# Side-chain swaps in an antibody Fv against a Cardiobacterium PepSY domain

This site asks a binder to recognize a strongly acidic surface that is interrupted by an arginine and bordered by hydrophobic side chains. Charges must find partners at close quarters, since covering an unpaired one costs it its surrounding water. The target is a PepSY domain-containing protein from Cardiobacterium, and the binder is an antibody Fv. All structures and effects on binding come from computational prediction, not from measurement.

Target sequence: MNKILPFAAFAAAFALATAPARADDDQWYYEQHRNDFITFDKAAEAASQAVAGTVTDVDFEHDWNGDHFEVDVRGKDGNKYEIVIDAKSGKVLSQRIDD

Starting design: VH: QVQLVQSGAEVKKPGASVKVSCKASGYTFTKYDLHWVRQAPGQGLEWMGYIKVNKGKAKYAQNFQDRVTMTRDTSISTAYMELSRLRSDDTAVYYCAREISRTHGLELDYWGQGTTVTVSS VL: DIVMSQSPSSLSASVGDRVTITCKSSQSLDSPSLDRNSLAWYQQKPGKSPKLLIYWANKLHSGVPDRFSGSGSGTDFTLTISSLQPEDFATYYCQQDLKGYTFGQGTKLEIK

Numbering runs sequentially along each chain and follows no antibody convention. Binder residues are marked heavy or light, and unmarked numbered residues belong to the target. Each round applies a swap to the current lead, the best design up to that point.

## Round 1: heavy H104W

Heavy H104W gives a poorer predicted binder than the starting design. The CDR-H3 histidine has no consistent target partner, and the variant cannot be placed reliably. Tryptophan may be too bulky for the loop, but the contacts do not establish a cause.

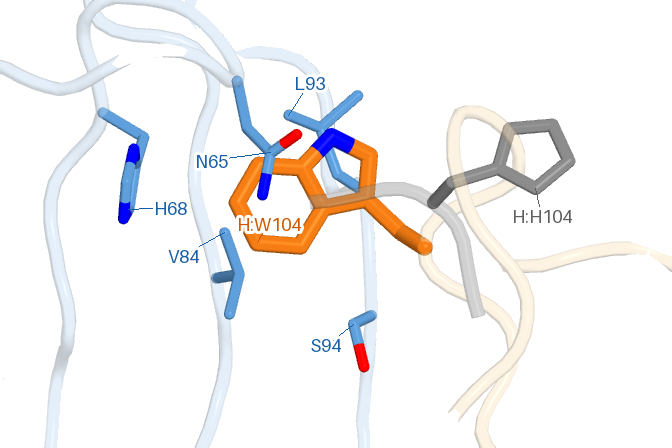
Heavy H104W near target N65, H68 and L93, with the old side chain gray, the new one orange and target residues blue. Throughout, dashed lines are the polar contacts of just the one model drawn; the text follows the consensus of the predictions, so the two can differ.

## Round 2: heavy D33Y

Heavy D33Y is predicted to be beneficial and enters the current lead. The CDR-H1 aspartate forms a salt bridge with R96, whereas tyrosine lies against R96 and E82 and hydrogen-bonds to the latter. Heavy R102 gains a salt bridge to E82, heavy K52 exchanges E70 for D98, and light L98 loses its backbone bond to I97. Removing a negative charge may let the neighboring cations engage the acidic surface more effectively.

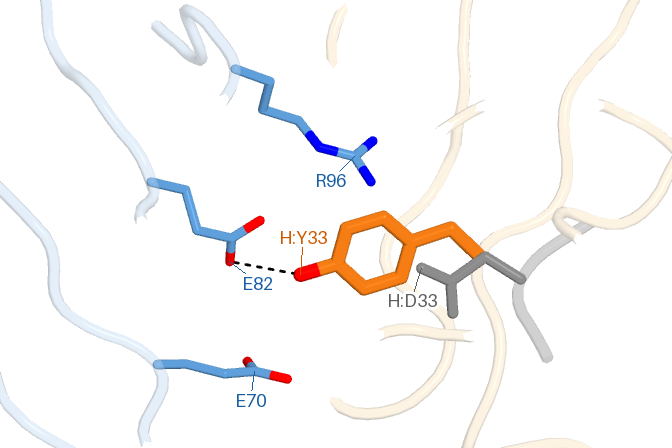
Heavy D33Y with target E70, E82 and R96.

## Round 3: light L34I

Light L34I is computed to be unfavorable and is dropped. Either isomer at this CDR-L1 position rests on V92, L93 and S94, and the variant even adds heavy-chain hydrogen bonds to E70 and E61. The contacts leave the decline unexplained.

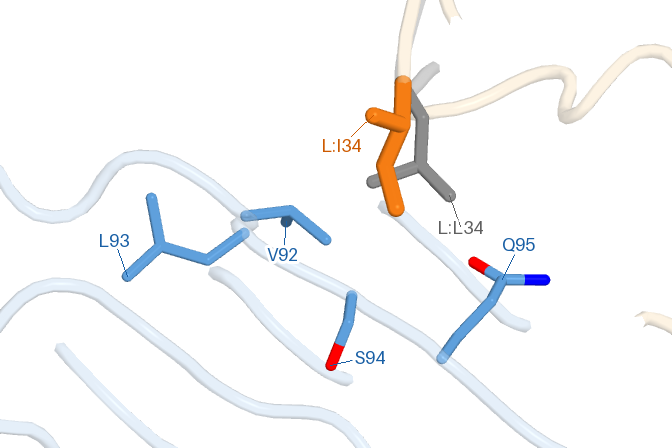
Light L34I beside target V92, L93, S94 and Q95.

## Round 4: heavy Y33W

The predicted effect of heavy Y33W is strongly negative, so tyrosine stays. Its ring fits against E82 and R96, while the tryptophan variant has no dependable binding geometry. The larger indole, which lacks the hydroxyl, probably cannot reproduce that fit and the hydrogen bond to E82.

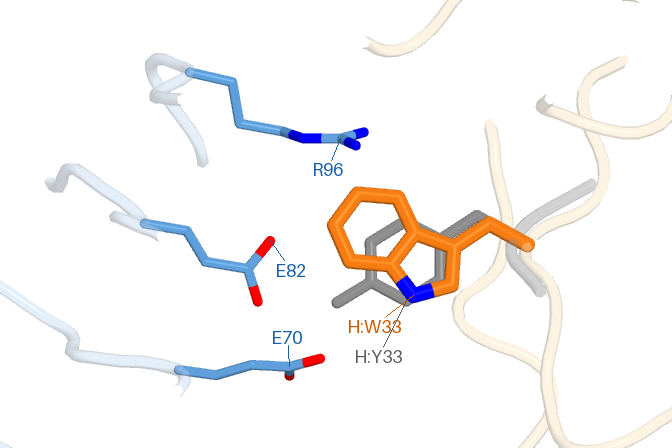
Heavy Y33W superimposed on the earlier design's pose, with target E70, E82 and R96.

## Round 5: heavy Y50H

Heavy Y50H is inferior by the score and is set aside. The CDR-H2 tyrosine leans on R96 and hydrogen-bonds to D98. A shorter histidine may fail to reach these partners, although the variant's modelled position is too uncertain to confirm this.

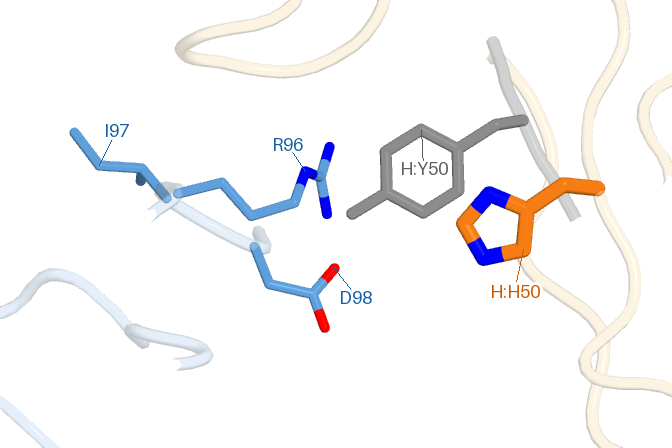
Heavy Y50H near target R96, I97 and D98.

## Round 6: light G100L

Light G100L yields a much better predicted binder and is carried forward. The CDR-L3 glycine makes no lasting contact, and leucine only grazes I97 and D98. Heavy Y50 loses its hydrogen bond to D98, while heavy K52 no longer sits near the like charge of K80. These modest changes hardly explain so large a gain. One possibility is that replacing flexible glycine steadies the loop.

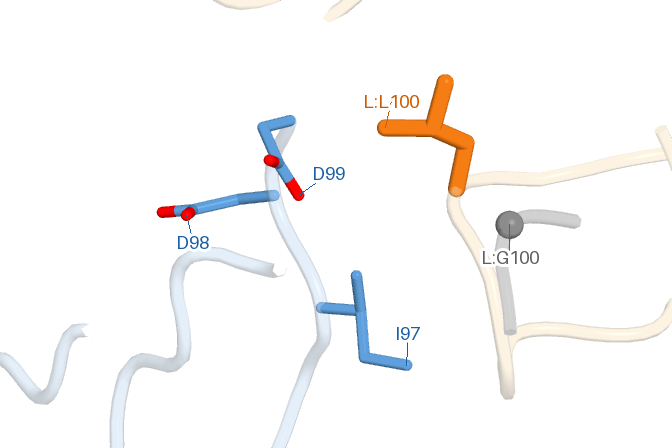
Light G100L with target I97, D98 and D99.

## Round 7: light L98Y

Light L98Y is computed to be favorable and joins the current lead. Where the CDR-L3 leucine merely brushes I97, tyrosine settles against it and forms a main-chain hydrogen bond. Light L100 also bonds to the I97 backbone and light K99 to N79, although heavy K55 loses a salt bridge to D72. The ring plausibly aligns the loop with the target strand.

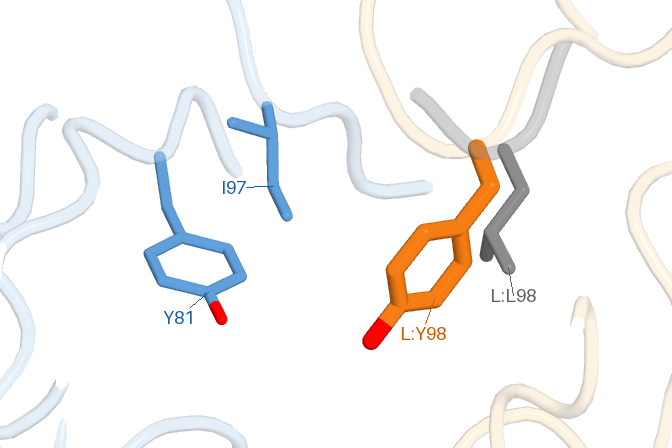
Light L98Y beside target Y81 and I97.

## Round 8: heavy T103D

Heavy T103D is predicted to be highly deleterious and is rejected. The CDR-H3 threonine hydrogen-bonds to the N65 backbone and nestles among G66, H68 and L93. Aspartate keeps only marginal contact with N65 and L93. A carboxylate cannot donate a hydrogen bond as a hydroxyl does, and it probably suits this partly nonpolar spot poorly.

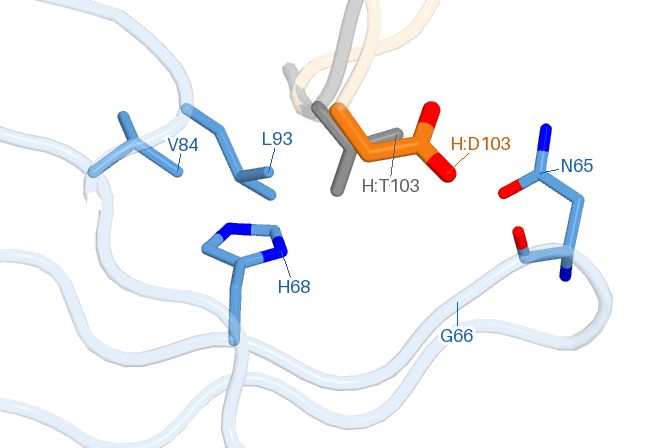
Heavy T103D among target N65, G66, H68 and L93.

## Round 9: heavy K55N

With heavy K55N the design is a poorer predicted binder, and lysine is retained. The CDR-H2 salt bridge to D59 disappears, and asparagine finds no stable replacement. Reaching this acid seems to require length, positive charge or both.

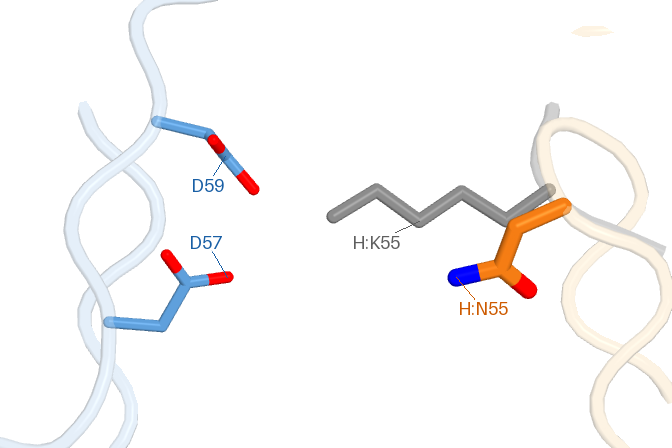
Heavy K55N near target D57 and D59.

## Round 10: heavy R102L

Heavy R102L is far inferior by the score and is discarded. The CDR-H3 arginine lies against H68 and pairs with E70 and E82, whereas leucine offers only a backbone hydrogen bond to S94. Compensating the clustered acids appears to outweigh any repulsion between the arginine and nearby R96.

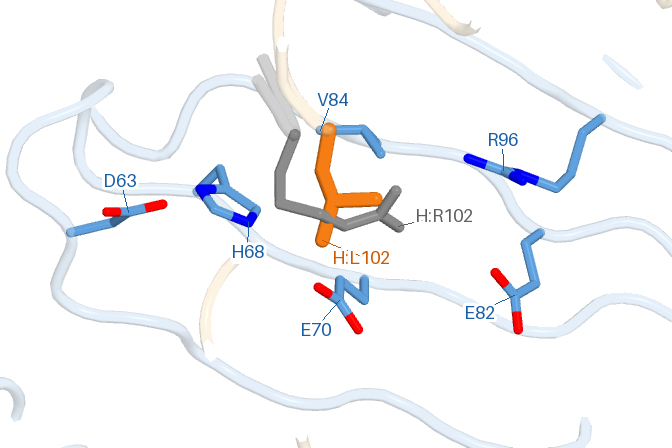
Heavy R102L with target H68, E70, E82 and R96.

## Round 11: light L100G

The reversion light L100G is computed to be very unfavorable, so leucine remains. In the current lead it makes a main-chain hydrogen bond with I97 and rests on D98, but glycine only skims I97. Glycine has the same backbone bonding groups, which suggests that leucine helps hold them in position.

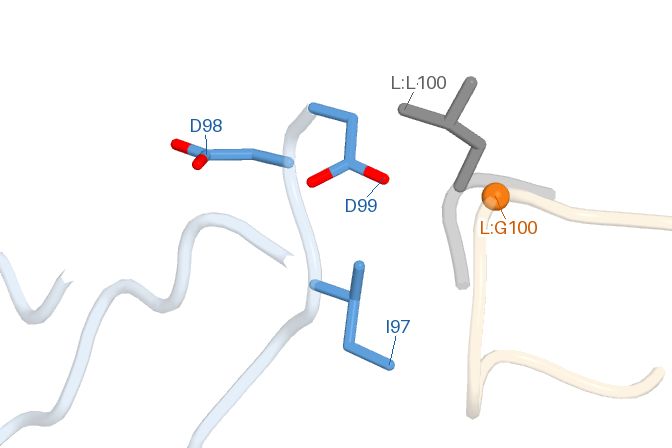
Light L100G beside target I97, D98 and D99.

## Round 12: heavy K31R

Heavy K31R has a large negative predicted effect and is not adopted. Both CDR-H1 residues form salt bridges with D26 and E61 and hydrogen-bond to the H62 backbone. Elsewhere, R96 loses its contact with heavy Y50 and gains a hydrogen bond with light Y101. These shifts do not clearly account for the size of the loss.

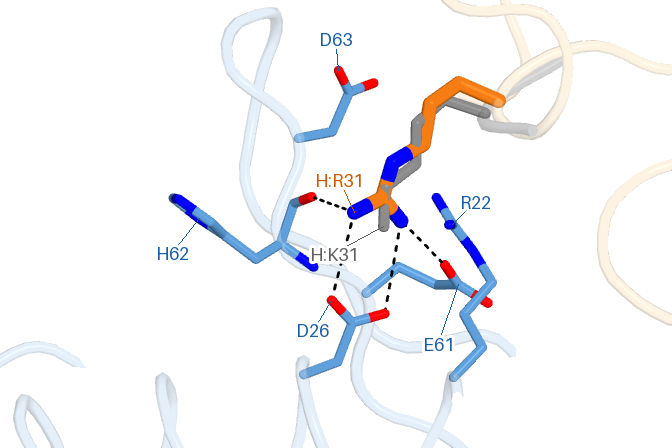
Heavy K31R near target R22, D26, E61 and H62.

## Round 13: heavy K52N

Heavy K52N is predicted to be deleterious, leaving the current lead unchanged. The CDR-H2 lysine bridges E82 and D98, while asparagine scarcely reaches E82. New salt bridges from heavy K55 to D72 and from light K99 to D99 apparently do not make up for the missing cation.

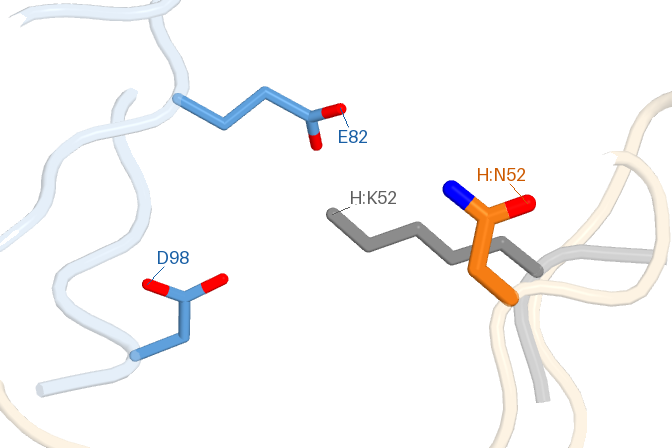
Heavy K52N with target E82 and D98.

## Round 14: heavy Y32K

Heavy Y32K produces a much poorer predicted binder and is dropped. The CDR-H1 tyrosine hydrogen-bonds to N65, but lysine has no regular partner. Heavy S101 and heavy T103 also lose contacts with the N65–G66 loop. The ring may therefore help position CDR-H3, a role that extra positive charge does not fill.

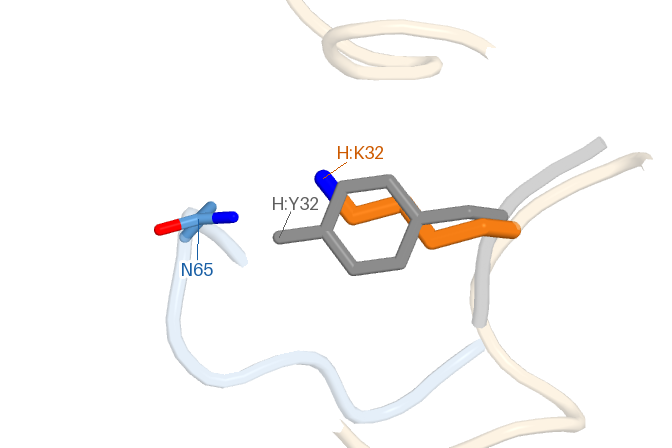
Heavy Y32K beside target N65.

## Round 15: light S33A

Light S33A is predicted to be about neutral, and the current lead keeps serine. This CDR-L1 residue touches A50 and hydrogen-bonds to Q95, while alanine makes only faint contact with either. The bond may be worth little more than the bonds to water that it replaces.

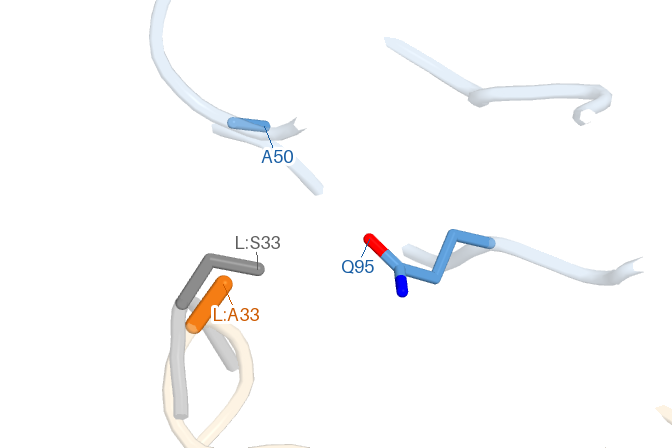
Light S33A near target A50 and Q95.

## Round 16: heavy Y33D

The reversion heavy Y33D is inferior by the score and is not kept. Aspartate restores the R96 salt bridge but replaces tyrosine's packing and hydrogen bond at E82 with a like charge. Heavy K52 also loses D98 and lies close to R96. The restored ion pair seems not to repay these costs.

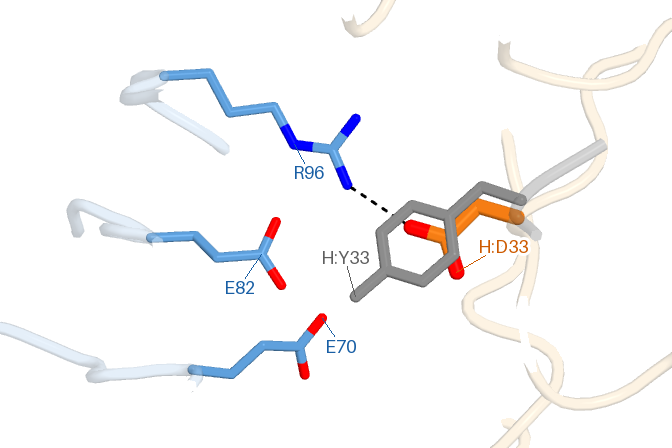
Heavy Y33D with target E70, E82 and R96.

## Round 17: light Y98E

Light Y98E is computed to be unfavorable, and tyrosine is retained. Close packing and a backbone bond with I97 give way to a glancing contact. The hydrogen bonds from light K99 to N79 and light L100 to I97 vanish too, supporting the inference that the ring organizes CDR-L3.

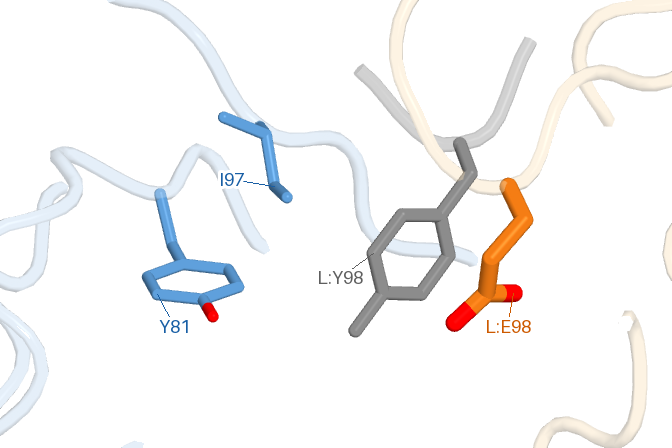
Light Y98E beside target Y81 and I97.

## Round 18: light K99L

The predicted effect of light K99L is strongly negative, and the swap is rejected. Leucine preserves lysine's packing against I97 but not its hydrogen bond to N79, and light L100 loses its hold on I97 and D98. Lysine may suit this position because it combines a nonpolar stem with a polar tip.

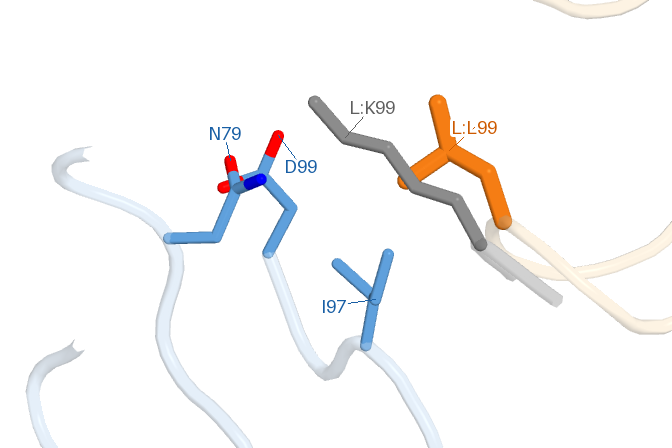
Light K99L with target N79, I97 and D99.

## The design with heavy D33Y and light L98Y/G100L

The best design overall carries heavy D33Y and light L98Y/G100L. It is a far better predicted binder than the starting Fv, and its interface is modelled with confidence.

Final design: VH: QVQLVQSGAEVKKPGASVKVSCKASGYTFTKYYLHWVRQAPGQGLEWMGYIKVNKGKAKYAQNFQDRVTMTRDTSISTAYMELSRLRSDDTAVYYCAREISRTHGLELDYWGQGTTVTVSS VL: DIVMSQSPSSLSASVGDRVTITCKSSQSLDSPSLDRNSLAWYQQKPGKSPKLLIYWANKLHSGVPDRFSGSGSGTDFTLTISSLQPEDFATYYCQQDYKLYTFGQGTKLEIK

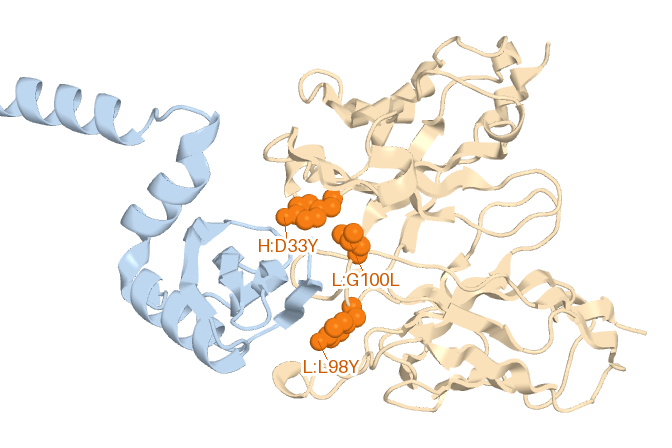
The whole final complex, with the target pale blue, the binder pale orange and side chains that differ from the start as orange spheres.

Opposite the target's acids, the predictions favor long, positively charged side chains: heavy K31 at D26 and E61, heavy K52 at E82 and D98, heavy K55 at D59, and heavy R102 at E70 and E82. Around R96, which heavy E99 already pairs with, they favor the rings of heavy Y33 and heavy Y50. At N65 they prefer the neutral hydrogen bonding of heavy Y32 and heavy T103.

Along the stretch from V92 to D98, the preference is for close packing and backbone pairing. Light L34 covers one end, while light Y98, light K99 and light L100 gather around I97. Light S33 tolerates alanine.

The predictions argue against neutralizing the paired cations, placing acids at heavy 33, heavy 103 or light 98, using glycine at light 100, and introducing tryptophan at heavy 33 or heavy 104. Even conservative swaps such as heavy K31R and light L34I are disfavored, so matching charge or hydrophobicity alone is not expected to preserve binding.